Redesigning a minibinder for Rpo5

The target is the archaeal DNA-directed RNA polymerase subunit Rpo5.

Target sequence: MAENPDITHVLVPEHQKISDKEKEELLKKYGLTGQELPKINSKDPAISHLALKVGDIVKIKRKSPTAKVSTFYRVVIDE

Starting binder sequence: PAEEFVEYLKQFAGDDGEEADKAVETVVKTIKDNFDEEDAAEAATKIAKQLKKISPKLAKKFVGHLLAELGVDVAEKAAKVIKQS

Modelled complex:
């Protein structure tokens, strides 16, 4: 079974786990405990390759058509 | 307008649960879908300022959803206003 050409398949923004130190700095910067962040499932195709655990925070970088990079955050949960 | 979003969220001020979370999610996604980036940042900042006066916990939940849906630039502006008020 052949896969489609990948010129249009890269619709998934870059996802990276942040370190425990970076997580603490993020939560302190915004005055959060971490429960305020919307969640992403550990099995989500965008992050399943990262072997994340519940409570890890994922940094998401998305490029706009103008090449501006925007940064977003979500917290990992189980199903 | 920001005032209508705040009035909607105000009814959840005593609620830390799933209903408050969904209400905040709805408002943030409505802003995302209906405003360009500059207008979204302005609306988010006005909403966060008013929410802090009503419920600091709800204001923090709002900032958390901004981080996920509108990005760091918008969330930082809203968080700065919350810290200053």
């Amino acid at each position: 079974m052949a896969e489609n050409p990948d010129i249009t398949h890269v619709l998934v923004p870059e996802h990276q786990k942040i370190s425990d130190k970076e997580k603490e700095e993020l939560l302190k910067k915004y005055g959060l405990t971490g429960q305020e962040l919307p969640k992403i499932n550990s099995k989500d195709p965008a992050i399943s390759h990262l072997a994340l655990k519940v409570g890890d925070i994922v940094k998401i970088k998305r490029k706009s058509p103008t090449a501006k990079v925007s940064t977003f955050y979500r917290v990992v949960i189980d199903e | 307008p920001a005032e209508e979003f705040v009035e909607y969220l105000k009814q959840f001020a005593g609620d830390d649960g799933e209903e408050a979370d969904k209400a905040v999610e709805t408002v943030v996604k409505t802003i995302k879908d209906n405003f360009d980036e500059e207008d979204a940042a302005e609306a988010a900042t006005k909403i966060a300022k008013q929410l802090k006066k009503i419920s600091p916990k709800l204001a923090k939940k709002f900032v958390g959803h901004l981080l996920a849906e509108l990005g760091v630039d918008v969330a930082e502006k809203a968080a700065k206003v919350i810290k200053q008020s």

All structures and outcomes here are computed, not measured.

What happens with methionine in place of the binder's loop residue Gly71?

Result: The design ranks far worse. The glycine only grazes target Thr71 and Phe72, and the variant has no reliable docked position. The loop may need glycine's small size or its unusual backbone freedom.

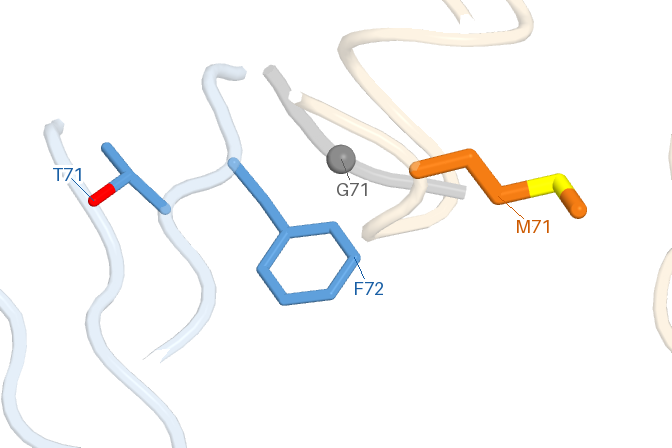
Methionine in place of Gly71, overlaid on the earlier pose near target Thr71 and Phe72, with the old residue gray, the new orange and the target's blue. Dashes in these pictures mark polar contacts in a single prediction; the text follows the consensus of the predictions, so the two can differ.

What about methionine in place of Leu70 in binder helix 4, with lysine in place of Asp73 in helix 5?

Result: This pair ranks worse. Position 70 still just brushes target Phe72, but the salt bridge from Asp73 to target Lys68 disappears. Reversing a charge that faces a lysine is the likelier cause, though the step does not separate the substitutions.

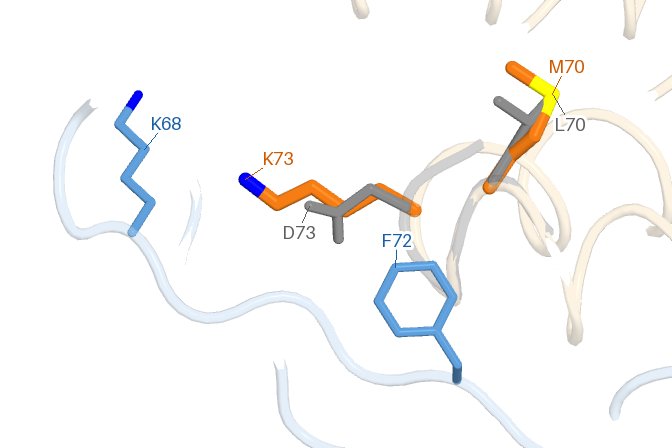
Methionine in place of Leu70 and lysine in place of Asp73, with target Lys68 and Phe72.

How does tyrosine in place of Glu69, in binder helix 4, fare?

Result: The ranking hardly moves. A salt bridge to target Arg74 gives way to packing against target Pro38, and binder Ala68 stops resting on Arg74. The gain and losses may roughly cancel.

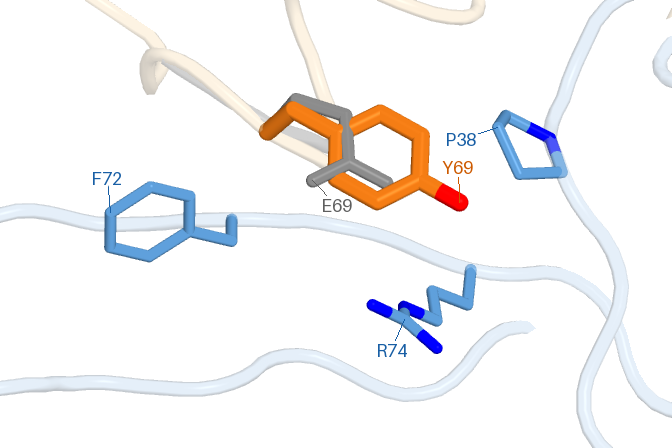
Tyrosine in place of Glu69, with target Pro38, Phe72 and Arg74.

Suppose binder helices 4 and 5 take arginine in place of Lys60, lysine in place of Asp73, and serine in place of both Ala68 and Ala75?

Result: The combination ranks far worse, and no dependable complex is predicted. In the baseline, Lys60 hydrogen-bonds to the backbone of target Gly31, Ala68 nestles against target Pro38 and Arg74, and Ala75 skims target Tyr30. Asp73's charge is again reversed, but no single substitution can be blamed.

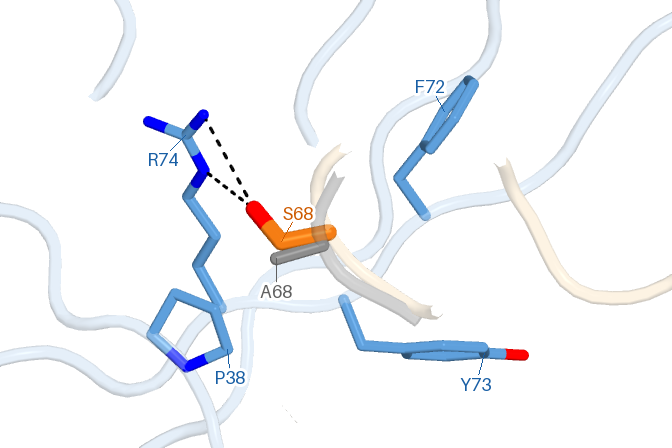
Serine in place of Ala68, with target Pro38, Phe72, Tyr73 and Arg74.

What does glycine in place of Ala68, in binder helix 4, do alone?

Result: It ranks better and becomes the baseline. Alanine's packing against target Pro38 and Arg74 is replaced by a hydrogen bond from the binder's backbone to Arg74. Removing the methyl group plausibly lets the arginine reach the main chain. The gain comes even though binder Lys32 now lies near that like-charged arginine and binder Glu76 loses its packing against target Lys29.

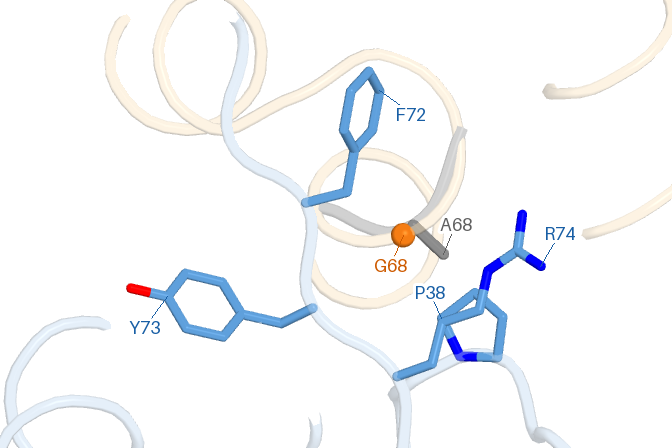
Glycine in place of Ala68, with target Pro38, Phe72, Tyr73 and Arg74.

How does the same helix respond to tyrosine in place of Gly64 and methionine in place of Gly68?

Result: The variant ranks far worse and cannot be placed with confidence. Gly64 lightly touches target Leu32, Glu36, Leu37 and Pro38, while Gly68 bonds to target Arg74. Large side chains on this face probably hold the helix away from the target.

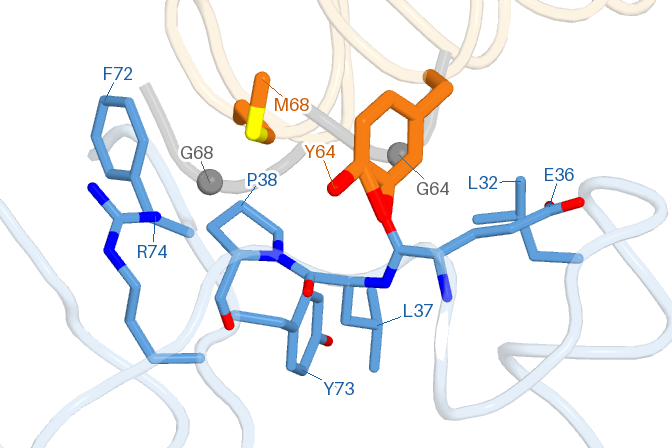
Tyrosine in place of Gly64 and methionine in place of Gly68, with target residues including Leu32, Pro38 and Arg74.

What if tyrosine in place of Glu69 comes with histidine in place of Ala79, in binder helix 5?

Result: Together they rank better, and both are carried forward. His79 keeps alanine's contact with target Tyr30 and adds a hydrogen bond to the backbone of target Lys29, which a methyl group cannot make. Tyr69 trades the salt bridge for packing against target Pro38 and Arg74, and binder Lys32 is no longer close to Arg74. Since the tyrosine made little difference on an earlier baseline, histidine seems the likelier contributor.

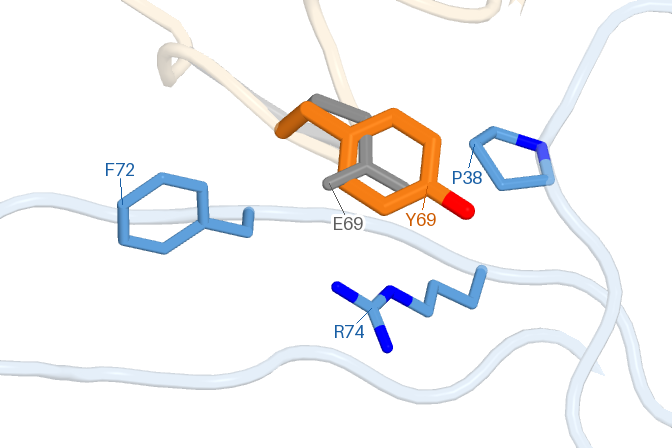
Tyrosine in place of Glu69, with target Pro38, Phe72 and Arg74.

In binder helices 4 and 5, what comes of histidine in place of Lys61, alanine in place of Val63, threonine in place of Asp73 and aspartate in place of Ala75?

Result: This step ranks far worse, leaving no trustworthy pose. In this baseline Lys61 grazes target Glu36, Val63 and Ala75 graze target Tyr30, and Asp73 has no stable partner. Such light contacts explain little, though less hydrophobic surface and a new charge beside Tyr30 could be unfavorable.

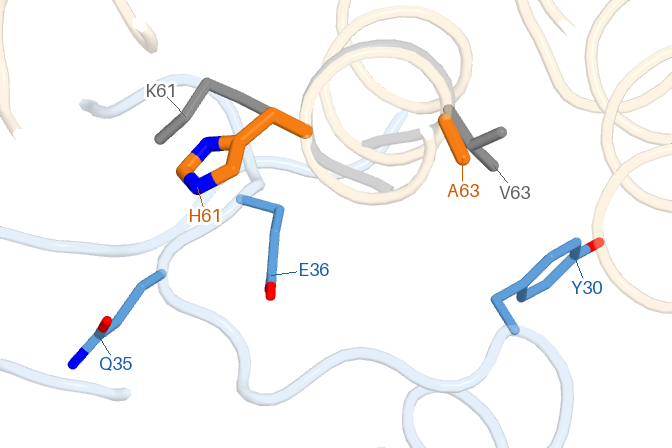
Histidine in place of Lys61 and alanine in place of Val63, with target Tyr30, Gln35 and Glu36.

What about alanine in place of Glu7 in binder helix 1, serine in place of Thr45 and arginine in place of Gln50 in helix 3, and methionine in place of Ala59 in helix 4?

Result: The set ranks better, and all four join the baseline. None of these positions contacts the target steadily, before or after. Elsewhere, binder Glu76 gains a hydrogen bond to target Tyr30. An indirect effect through the fold is possible, but the contacts do not establish a cause.

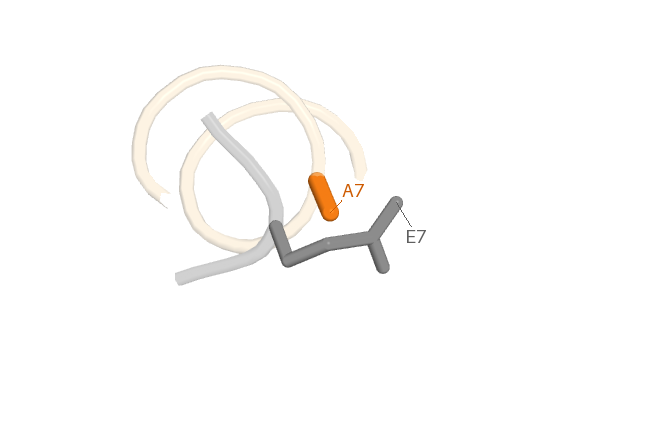
Alanine in place of Glu7, with no target residue near enough to show.

Does it matter if the binder has glutamine in place of Pro1, at its N-terminus, and alanine in place of Leu70?

Result: The design ranks about the same, so the baseline stays. Position 1 has no lasting target contact either way, and alanine brushes target Phe72 as leucine does. Binder Glu76 loses its hydrogen bond to target Tyr30, suggesting that this bond counts for little.

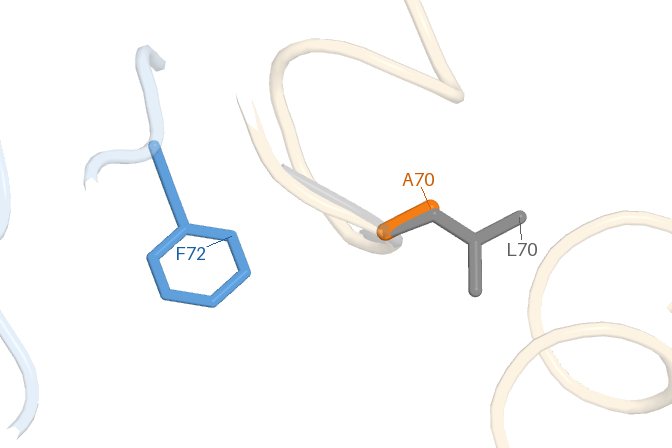
Alanine in place of Leu70, with target Phe72.

What is the effect of valine in place of the binder's His79?

Result: Valine ranks worse. It still lies against target Tyr30, but its side chain cannot hydrogen-bond to the backbone of target Lys29. New packing between binder Glu76 and Lys29 does not compensate. This single substitution suggests that histidine's polar contact matters.

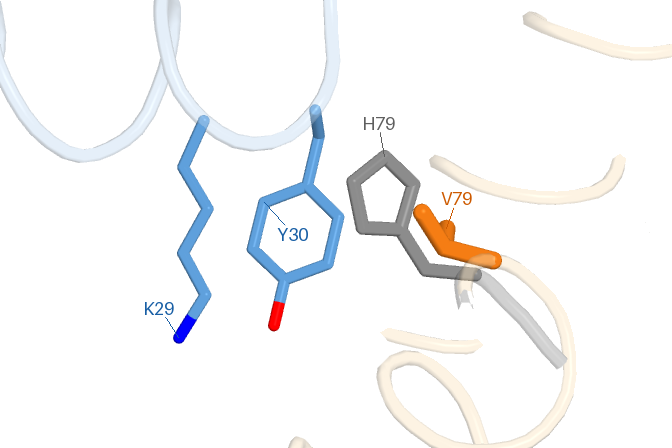
Valine in place of His79, with target Lys29 and Tyr30.

How do leucine in place of Glu37, in binder helix 3, and glutamine in place of Gly64 fare?

Result: They rank far worse, with no convincing docked arrangement. Leucine cannot keep Glu37's salt bridge to target Lys68, and glutamine adds bulk where helix 4 passes close to the target's loop. Either or both could be responsible.

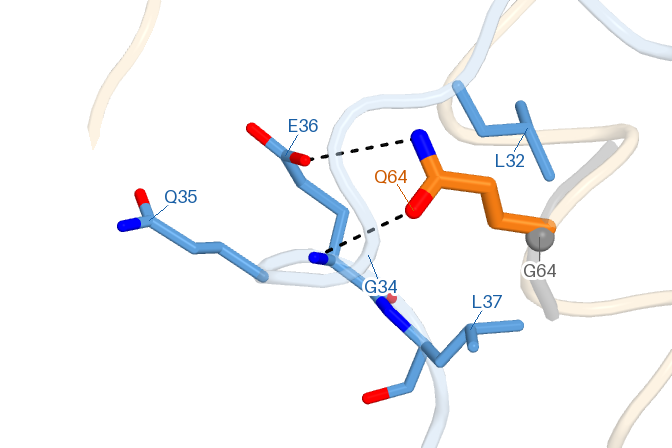
Glutamine in place of Gly64, with target Leu32, Gly34, Gln35, Glu36 and Leu37.

Suppose binder helices 4 and 5 carry alanine in place of Met59, asparagine in place of Tyr69, glutamate in place of Val72 and valine in place of His79?

Result: The variant ranks worse, despite several new contacts. Glu72 keeps valine's contacts with target Thr71 and Tyr73, adding a salt bridge to target Lys29 and a backbone hydrogen bond to target Tyr30. Asn69 swaps packing against target Pro38 for a hydrogen bond to target Arg74, while position 59 stays out of contact. However, His79's bond to the target backbone is lost, as are those from binder His65 to the backbone of target Glu36 and from binder Glu76 to Tyr30. Valine at 79 is already costly alone and may explain part of the decline.

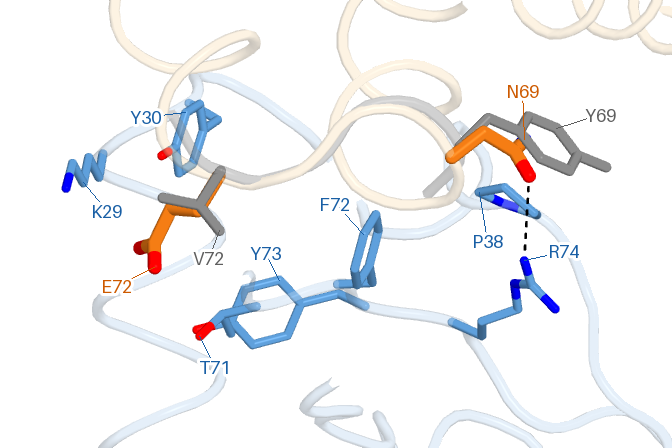
Glutamate in place of Val72 and asparagine in place of Tyr69, with target residues including Lys29, Tyr30, Thr71 and Arg74.

What does alanine in place of the binder's Leu70 do by itself?

Result: It ranks roughly level with the baseline and is not kept. The glancing contact with target Phe72 persists, and binder Glu76 again loses its bond to target Tyr30. Leucine's extra bulk appears dispensable.

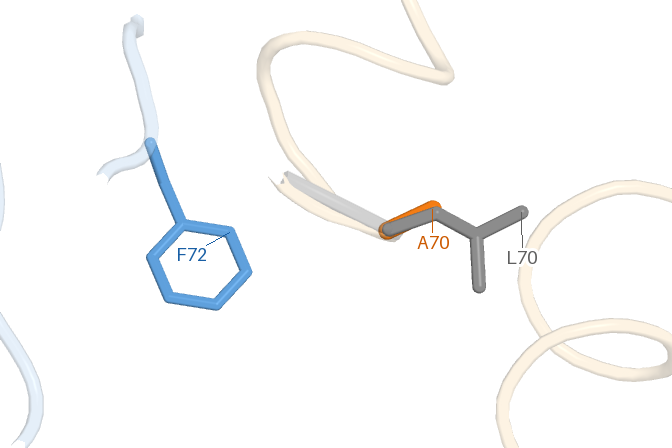
Alanine in place of Leu70, beside target Phe72.

What if binder helix 4 takes tyrosine in place of Val63, arginine in place of Leu67, phenylalanine in place of Gly68 and isoleucine in place of Tyr69?

Result: This design ranks far worse, and its placement is uncertain. In the baseline, Val63 and Leu67 cover target Tyr30, Leu67 also meets target Leu37, and Tyr69 rests on target Pro38. Putting a charge in that hydrophobic patch and crowding Gly68's approach to target Arg74 are both plausible causes.

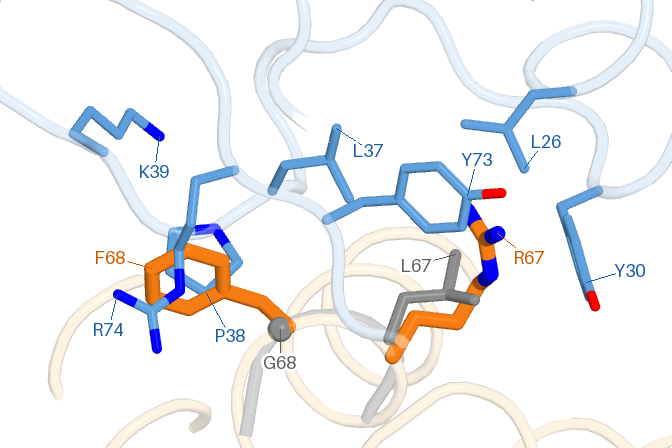
Phenylalanine in place of Gly68 and arginine in place of Leu67, overlaid on the earlier pose with target residues including Tyr30, Leu37, Pro38 and Arg74.

How does the binder fare with lysine in place of Glu37, serine in place of Lys61, glutamate in place of Tyr69 and phenylalanine in place of Leu70?

Result: It ranks worse. Glu69 restores the salt bridge to target Arg74 while touching target Pro38, and positions 61 and 70 remain marginal. But Glu37's bridge to target Lys68 disappears, along with binder His65's bond to the backbone of target Glu36. Those losses may outweigh the gain.

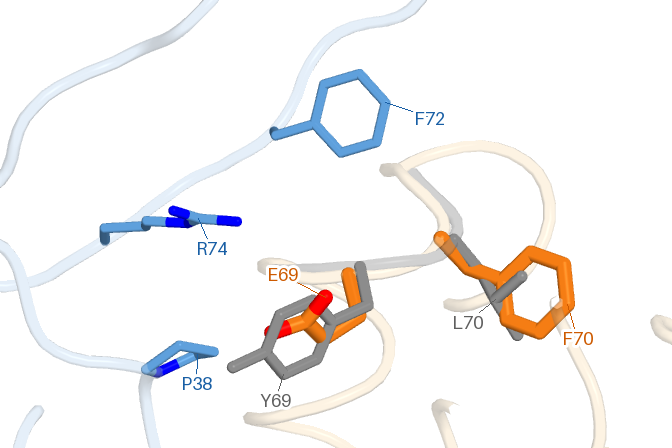
Glutamate in place of Tyr69 and phenylalanine in place of Leu70, with target Pro38, Phe72 and Arg74.

What happens with serine in place of Ala44, in binder helix 3?

Result: The ranking is essentially unchanged, and the baseline stands. Neither residue engages the target steadily, so the added hydroxyl seems to matter little.

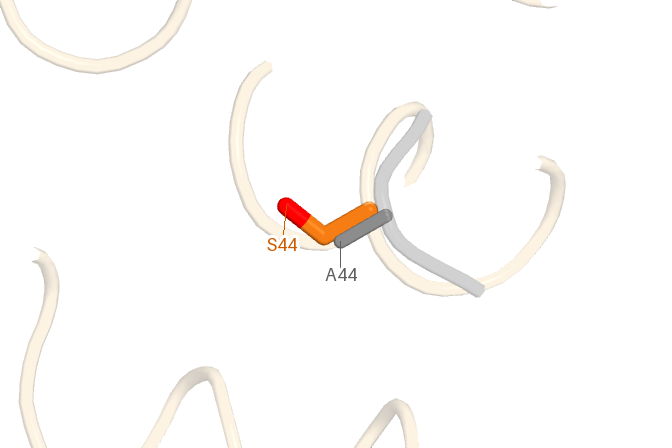
Serine in place of Ala44, with no target residue near enough to show.

The best design ranks far better than the start and has a confidently predicted interface. Its new residues are Ala7, Ser45, Arg50, Met59, Gly68, Tyr69 and His79.

Final binder sequence: PAEEFVAYLKQFAGDDGEEADKAVETVVKTIKDNFDEEDAAEAASKIAKRLKKISPKLMKKFVGHLLGYLGVDVAEKAHKVIKQS

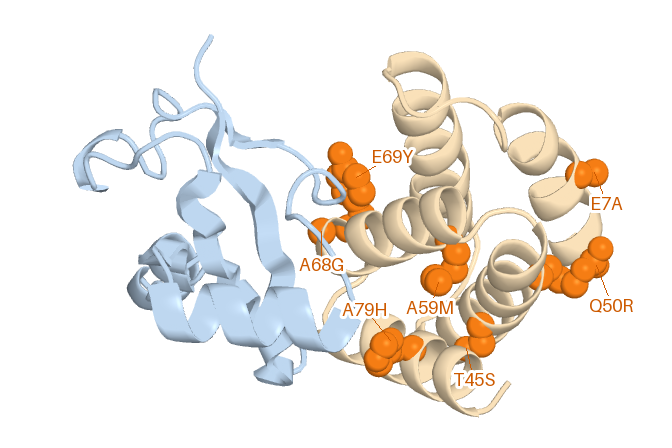
The final complex, with the target pale blue, the binder pale orange and side chains that differ from the start as orange spheres.

The predictions favor a binder that lays helices 4 and 5 closely against Rpo5. Hydrophobic Val63 and Leu67 cover target Tyr30, while the backbones of Leu67 and Val72 pair with the target strand at Tyr73 and Thr71. Glycine is favored at binder positions 68 and 71, and probably at 64, which is only changed alongside other positions. At 79, histidine is preferred to valine, apparently because it both meets target Tyr30 and bonds to the backbone of target Lys29.

Around this core, the modelled interface sets acidic binder residues against target lysines, with Glu37 and Asp73 facing Lys68 and Glu76 facing Lys29. Binder Lys60 and His65 hydrogen-bond to the target's loop backbone. Binder position 69 accepts tyrosine or glutamate, and 70 accepts leucine or alanine. The predictions argue against bulk at the three glycines and, on the evidence of combined substitutions, against lysine at 37 or 73 and charge at 67 or 75, beside target Tyr30.